The target is bacterial segregation and condensation protein B.

Target sequence: MDNNIINTIEAILLGAGRPVRMSEVRSILASDGLSVELSDIKKSLNALEERYVETSLEIKEVASGYRLQIKDRHSTSLSHLWNDKTPRSSKALMETISIIAYKQPVTRGDIEDIRGVTVSTKIIRSLLERNWIKLSGYREVPGRPALYVTTKDFLDDLNLKSISELPDLPDVSETNDIDLLSQVV

Starting binder: MSWEEYFKKARRLAIKKGSALIEKAVSMDYLLMKLKGYSPESFFKWIKKNYFGDGEEEEDEDEEE

Computed backbone of the complex, before any changes:
């Protein structure tokens, strides 16, 4: 029982090509006549994690569920497979997505107020096309501007389970040079 | 120096500049560049170029072509 269920769950994760929720795994197994509880699926995911301890693979929970992925310690080696000449994201793009991620829900006007410059329509369109942001509603003021939030795809692509896993930004403002000794000479 | 140490150093530069916005952007670049397999040294060099552009040790800020 356990090995057959474990191997079927492994096949589901490999075949999906995307994260899969435990409830979806349960539904797929039920379609094959296998009635398992979410606790049994969790046990099977833990067993898969143990199977992979000495391998390059891991089970990772992200915002959209569980996926089988390559351990991040291999990222440098894998970068040689990909053309790493791809430019890094622009300052404007990174500032814009960061405002949305930390301050959501926000309007374009909110983003512009924080950045101090106009937000290009191209940047918003790019984030929408990546499915990193979505419309969450409208602010009830004249013009009814759109409100933007991040999506689960944004979190999945950052390898995060939830928005709370973003690095903390403490409000302590330290503008003195007390940390000069920690800088690289 | 580790990823965490370079991340802290980059955040302290943003705090010294008085920019909570740059601190947020640095946090995003940290997550993305780490996942893409960049080195911590490359991350810090990029952060200095992209957000601070002071050129004290680097003269590459005009590669924004």
């Amino acid at each position: 029982m356990d090995n057959n269920i474990i191997n079927t769950i492994e096949a589901i994760l490999l075949g999906a090509g995307r994260p899969v929720r435990m409830s979806e795994v349960r539904s797929i197994l039920a379609s094959d006549g296998l009635s398992v509880e979410l606790s049994d699926i969790k046990k099977s995911l833990n067993a898969l994690e143990e199977r992979y301890v000495e391998t390059s693979l891991e089970i990772k929970e992200v915002a959209s569920g569980y996926r089988l992925q390559i351990k991040d310690r291999h990222s440098t080696s894998l970068s040689h497979l990909w053309n790493d000449k791809t430019p890094r994201s622009s300052k404007a793009l990174m500032e814009t997505i960061s405002i949305i991620a930390y301050k959501q829900p926000v309007t374009r006007g909110d983003i512009e107020d924080i950045r101090g410059v106009t937000v290009s329509t191209k940047i918003i369109r790019s984030l929408l096309e990546r499915n990193w942001i979505k419309l969450s509603g409208y602010r009830e003021v004249p013009g009814r501007p759109a409100l933007y939030v991040t999506t689960k795809d944004f979190l999945d692509d950052l390898n995060l389970k939830s928005i709370s896993e973003l690095p903390d930004l403490p409000d302590v403002s330290e503008t003195n040079d007390i940390d000069l000794l920690s800088q690289v000479v | 120096m580790s990823w965490e140490e370079y991340f802290k150093k980059a955040r302290r530069l943003a705090i010294k500049k008085g920019s909570a916005l740059i601190e947020k952007a640095v946090s995003m670049d940290y997550l993305l560049m780490k996942l893409k397999g960049y080195s911590p040294e490359s991350f810090f060099k990029w952060i200095k170029k992209n957000y601070f552009g002071d050129g004290e040790e680097e003269e590459d800020e005009d590669e924004e072509e």

All structures here are predictions, and each outcome was computed from the modelled interface, not measured.

## Step 1: G37→V

The swap G37→V, in a binder loop, ranked far worse than the starting design. The glycine backbone had hydrogen-bonded to target T76, whereas the valine variant could not be placed reliably on the target. Glycine adopts backbone angles that are difficult for a β-branched residue, so valine may have distorted the turn after helix 2. The starting design remained the template, the best design so far and the basis for the next swap.

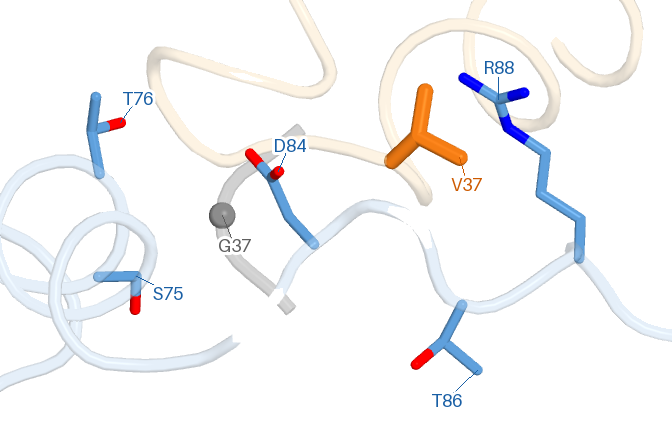
G37→V overlaid on the template's pose, with the old residue in gray, the new one in orange, and target residues including S75, T76 and R88 in blue. These views use one predicted model apiece and draw its polar contacts as dashes; a bond that most other predictions lack is treated as absent in the text.

## Step 2: M33→Q

In binder helix 2, M33→Q had a large negative predicted effect. The methionine had made no consistent contact with the target, yet the variant had no dependable pose. The contacts do not explain this, although a nonpolar side chain here may support the binder's own fold.

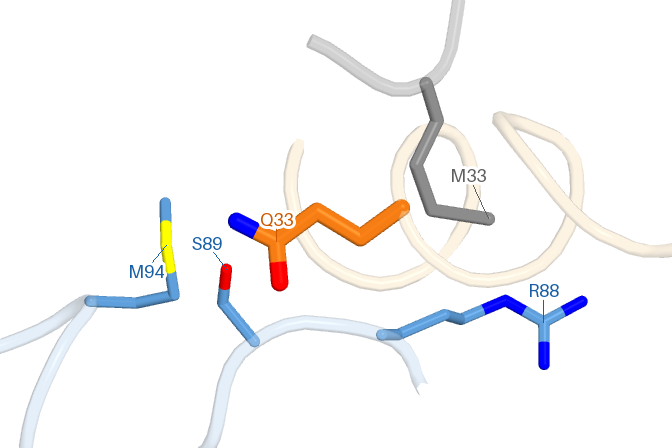
M33→Q overlaid on the template's pose, near target R88, S89 and M94.

## Step 3: A25→P

A25→P, also in helix 2, ranked far below the template. Alanine had rested against target M94 and E95, and with proline no convincing complex emerged. Proline lacks the amide hydrogen needed for helical hydrogen bonding, so it probably disrupted the helix just where it met the target.

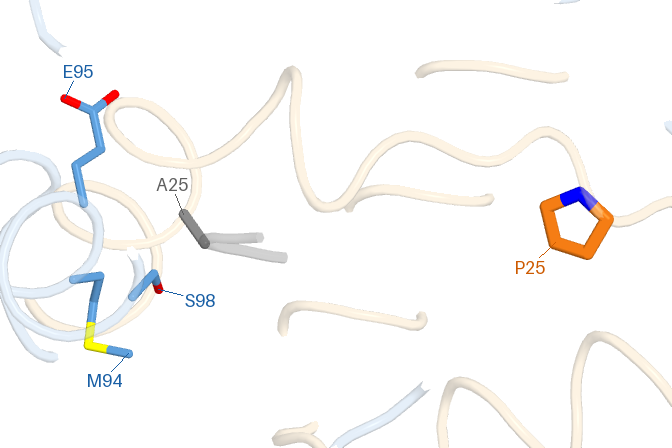
A25→P superimposed on the template's pose, beside target M94, E95 and S98.

## Step 4: K9→F

The predicted effect of K9→F, in binder helix 1, was neutral, and the swap was not kept. Lysine had lain against Q183 and V184 at the target's C-terminus. Phenylalanine found no lasting partner, and the pose shifted. The unchanged ranking suggests that touching this end of the target contributed little.

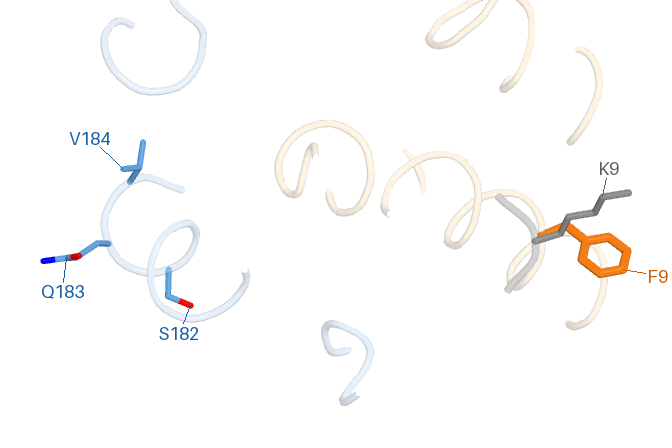
K9→F with target S182, Q183 and V184.

## Step 5: M33→D

With M33→D, the design ranked far worse. As with glutamine, replacing a methionine that had no regular target partner left the binder's placement uncertain. A neutral and a charged replacement had now fared alike, which points to the loss of methionine's nonpolar bulk more than to the added charge.

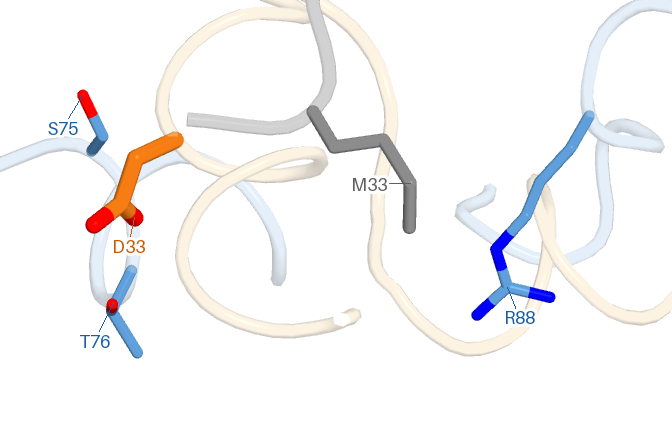
M33→D overlaid on the template's pose, near target S75, T76 and R88.

## Step 6: L31→F

L31→F had a strongly negative predicted effect. This helix 2 leucine had packed against target L158 and P167, while the phenylalanine variant gave no trustworthy pose. Both side chains are hydrophobic, so the likely problem was shape: a broad, rigid ring may not fit the space that leucine occupied.

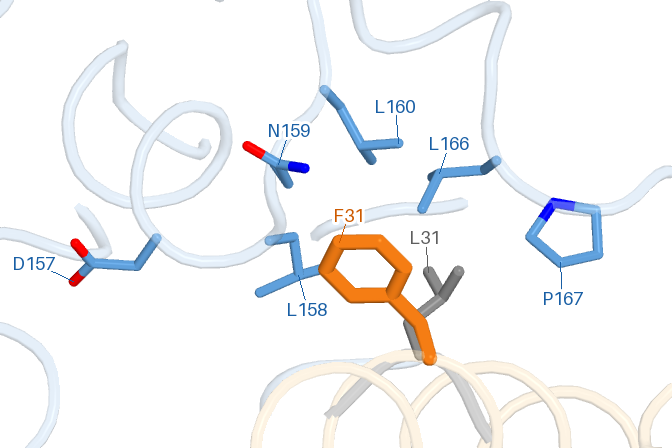
L31→F superimposed on the template's pose, among target residues including L158, L160, L166 and P167.

## Step 7: K34→S

The swap K34→S, near the end of binder helix 2, ranked far worse. Lysine had only grazed target S75, yet the serine variant could not be positioned with confidence. So faint a contact does not account for the result. The lost positive charge or serine's weaker preference for helices may have mattered.

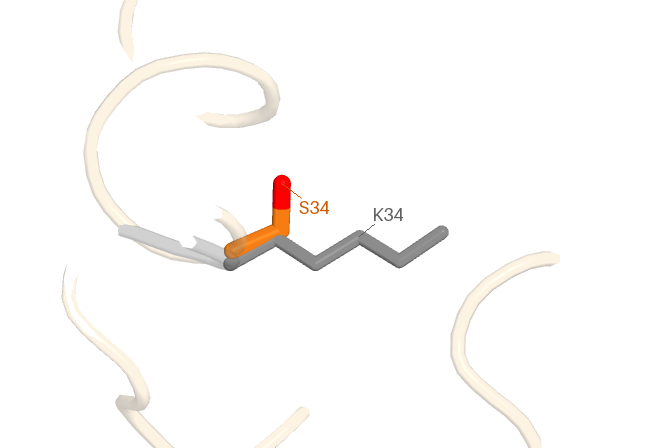
K34→S overlaid on the template's pose, with no target residue near enough to show.

## Step 8: L35→Q

L35→Q ranked far better and became the new template. At the end of binder helix 2, leucine had touched target L158 and N159. Glutamine lay against target D157 and N159 and hydrogen-bonded to the latter, suggesting that this polar edge of the site suits a polar side chain.

The pose also shifted. Binder W3 gained a hydrogen bond to target S75, and binder K34 met target D72 in a salt bridge, while binder L32 lost contact with target M94. The benefit may therefore have been spread across the interface.

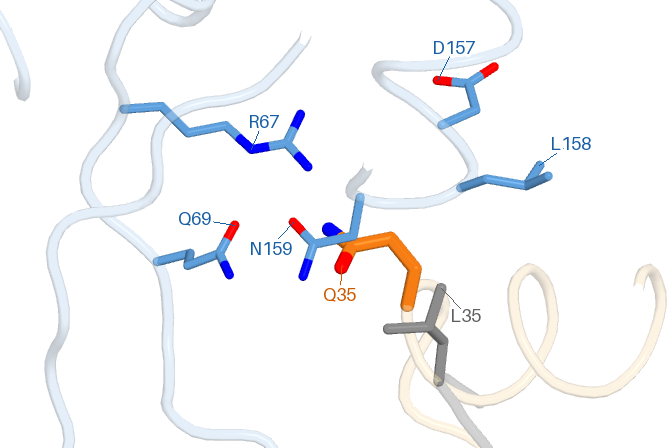
L35→Q with target R67, Q69, D157, L158 and N159.

## Step 9: A25→V

The predicted effect of A25→V was positive, and the swap joined Q35 in the template. Alanine had contacted target M94 and E95, whereas valine, in a shifted pose, touched only E95. Binder I15 and E23 now reached target P170, and binder K24 reached target K103. Binder L21 lost target R115, and binder E23 lost target L169.

Valine adds modest bulk and, unlike proline, keeps the backbone amide hydrogen, so it may have reseated the helix without breaking it. The hydrogen bond from binder Q35 to target N159 also disappeared, so that bond was apparently not essential to a good ranking.

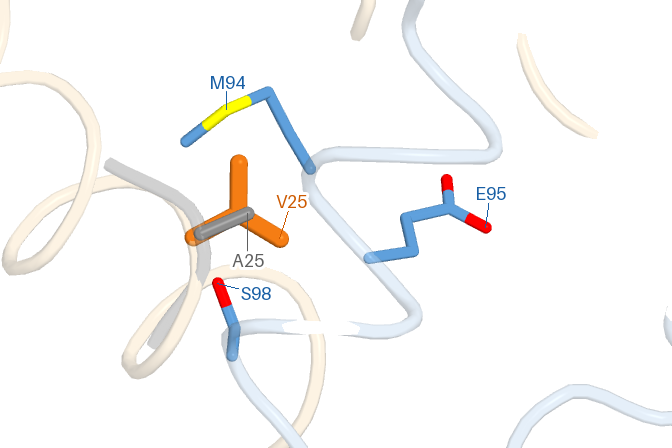
A25→V beside target M94, E95 and S98.

## Step 10: L32→E

L32→E, in helix 2, ranked far worse than the updated template. Leucine had sat against target M94, W132 and L158, and the glutamate variant had no reliable placement. All three partners are hydrophobic. Burying a carboxylate among them would strip away its water with little compensation, a likely reason for the drop.

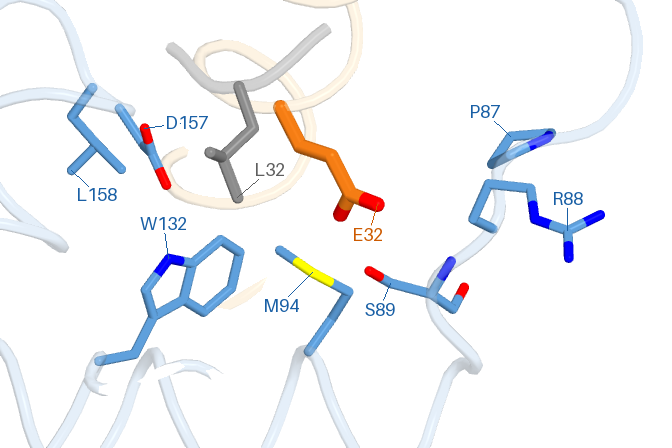
L32→E overlaid on the template's pose, with target residues including M94, W132, D157 and L158.

## Step 11: L21→Q

For L21→Q, near the start of helix 2, the predicted effect was negative, and the template kept its leucine. That side chain had packed against target E95 and I99, while glutamine merely brushed target I99 and I114. Binder Y51 also lost its hydrogen bond to target E95. A polar amide was probably a poorer match for these isoleucines, so the same exchange that helped at binder position 35 hurt in this setting.

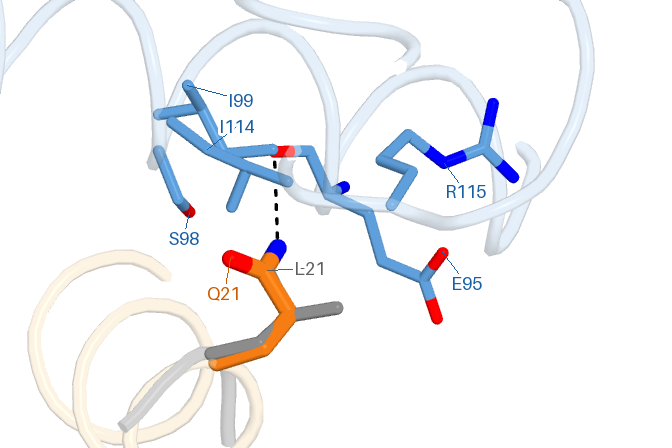
L21→Q with target E95, S98, I99, I114 and R115.

## Step 12: M28→I

M28→I ranked better and was carried forward with V25 and Q35. In the middle of binder helix 2, methionine had contacted target M94, S98, Y102, F154 and L158. Isoleucine kept all but L158 and added target A101. Its compact, less flexible side chain may have fitted this largely hydrophobic patch more snugly.

As the pose shifted, binder V25 gained contact with target M94. Target R88 also formed a salt bridge with binder D29 and packed against binder M33, and any of these changes may have contributed.

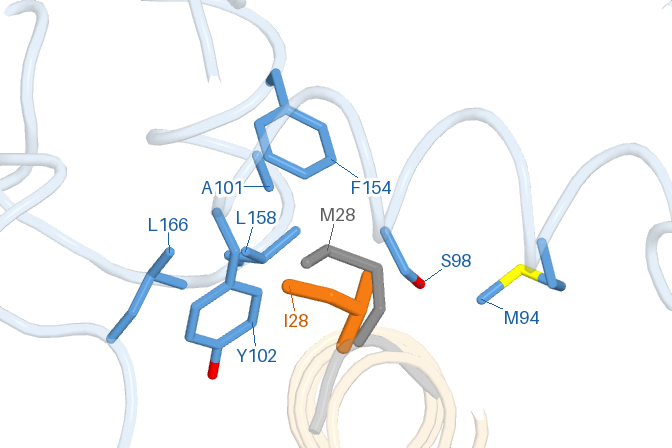
M28→I among target residues including M94, S98, A101, Y102 and F154.

## Step 13: Q35→S

Q35→S left the ranking about level, so glutamine stayed in the template. Its contact with target N159 gave way to a serine that hydrogen-bonded to the backbone of target D157 and touched target L158. Binder I28 and L31 gained target L166 and L160, respectively, and binder K36 no longer sat close to the like charge of target R130.

These changes brought no clear net gain. Serine matched glutamine, which had far outranked leucine, so polarity seemed to matter more here than length.

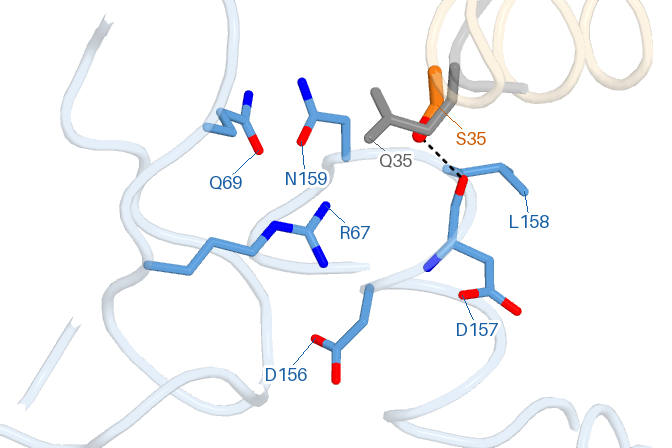
Q35→S with target residues including D157, L158 and N159.

## Step 14: R11→G

In binder helix 1, R11→G had a large negative predicted effect. Arginine had hydrogen-bonded to the backbone of target D168. Glycine made no persistent contact, and the binder adopted a different pose. The swap both removed a possible anchor and put a very flexible residue into a helix, and this variant alone could not separate the two explanations.

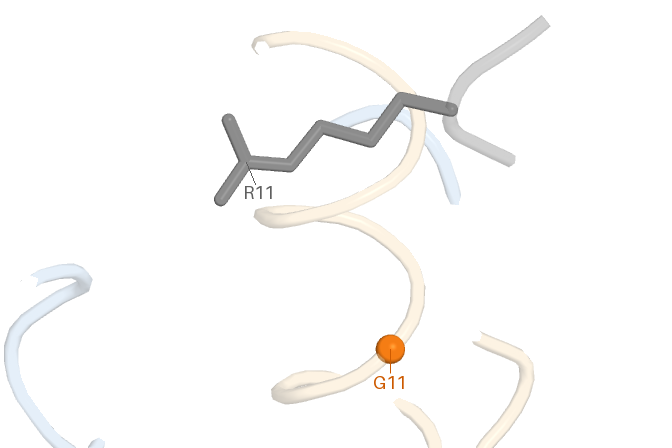
R11→G with the old binder overlaid on the new pose and no target residue near enough to show.

## Step 15: Y51→R

Y51→R, in binder helix 3, ranked worse. Tyrosine had lain against target K91 and E95 and hydrogen-bonded to E95, whereas arginine only skimmed target S89 and M94. Arginine might have paired with target E95, but it lacks the aromatic ring and may have been repelled by target K91.

In the shifted pose, binder L31 reached target L160, and binder M33 and Y38 reached target P87. However, binder K24 and I28 lost target S98 and A101, respectively, and the salt bridge from binder D29 to target R88 broke.

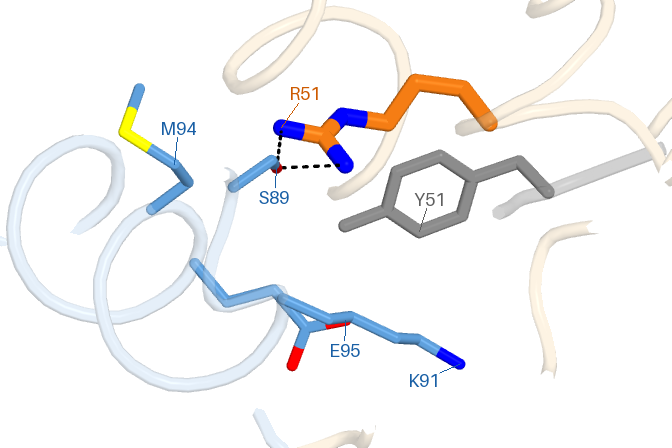
Y51→R with target S89, K91, M94 and E95.

## Step 16: D62→E

D62→E made no appreciable difference to the ranking and was not adopted. Neither residue, in the binder's acidic helix 4, made sustained contact with the target. A swap that preserves charge away from the interface would be expected to matter little.

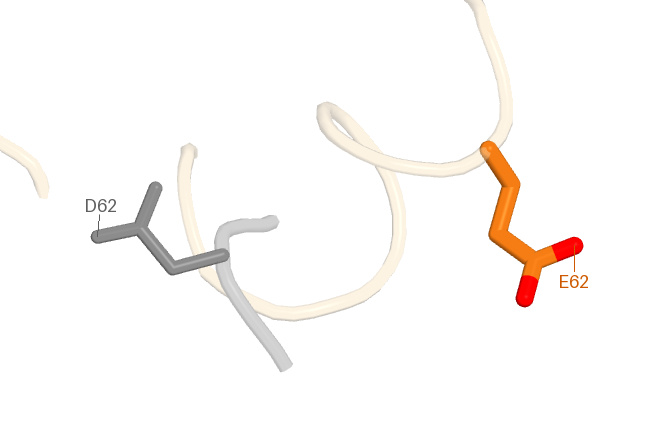
D62→E with the old binder overlaid on the new pose and no target residue within drawing range.

## The best design and what the target favors

The best design carried A25→V/M28→I/L35→Q. It ranked far better than the start, and its interface was predicted with confidence.

Final binder: MSWEEYFKKARRLAIKKGSALIEKVVSIDYLLMKQKGYSPESFFKWIKKNYFGDGEEEEDEDEEE

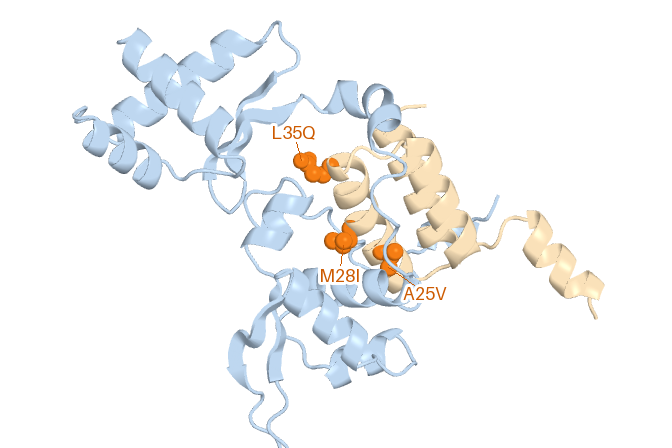
The whole final complex, with the target in pale blue, the binder in pale orange and the side chains of A25→V/M28→I/L35→Q as orange spheres.

The predictions favored an aliphatic face on binder helix 2. Binder L21 and V25 lay along the target helix bearing M94, E95 and I99, and binder I28 sat against target M94, A101, Y102 and F154. Binder L31 and L32 continued that face across target W132, L158 and P167. Shape appeared to count, since valine outranked alanine at binder position 25 and isoleucine outranked methionine at 28.

Around this face, the predictions favored side chains able to hydrogen-bond: glutamine or serine at binder position 35, arginine at 11 for the backbone of target D168, and tyrosine at 51 for target K91 and E95. They also favored keeping binder M33, K34 and G37. In the final model, binder K34 and D29 formed salt bridges with target D72 and R88, respectively, and binder K24 lay against target S98, Y102 and K103, although D29 and K24 were never varied.

Binder positions 9 and 62 each tolerated the swap tried there. The binder changes to avoid, by these predictions, were polar or acidic residues at 21, 32 and 33, a bulky ring at 31, and arginine at 51. Swaps likely to unsettle the backbone were also strongly disfavored: glycine at 11, proline at 25, serine at 34 and valine at 37.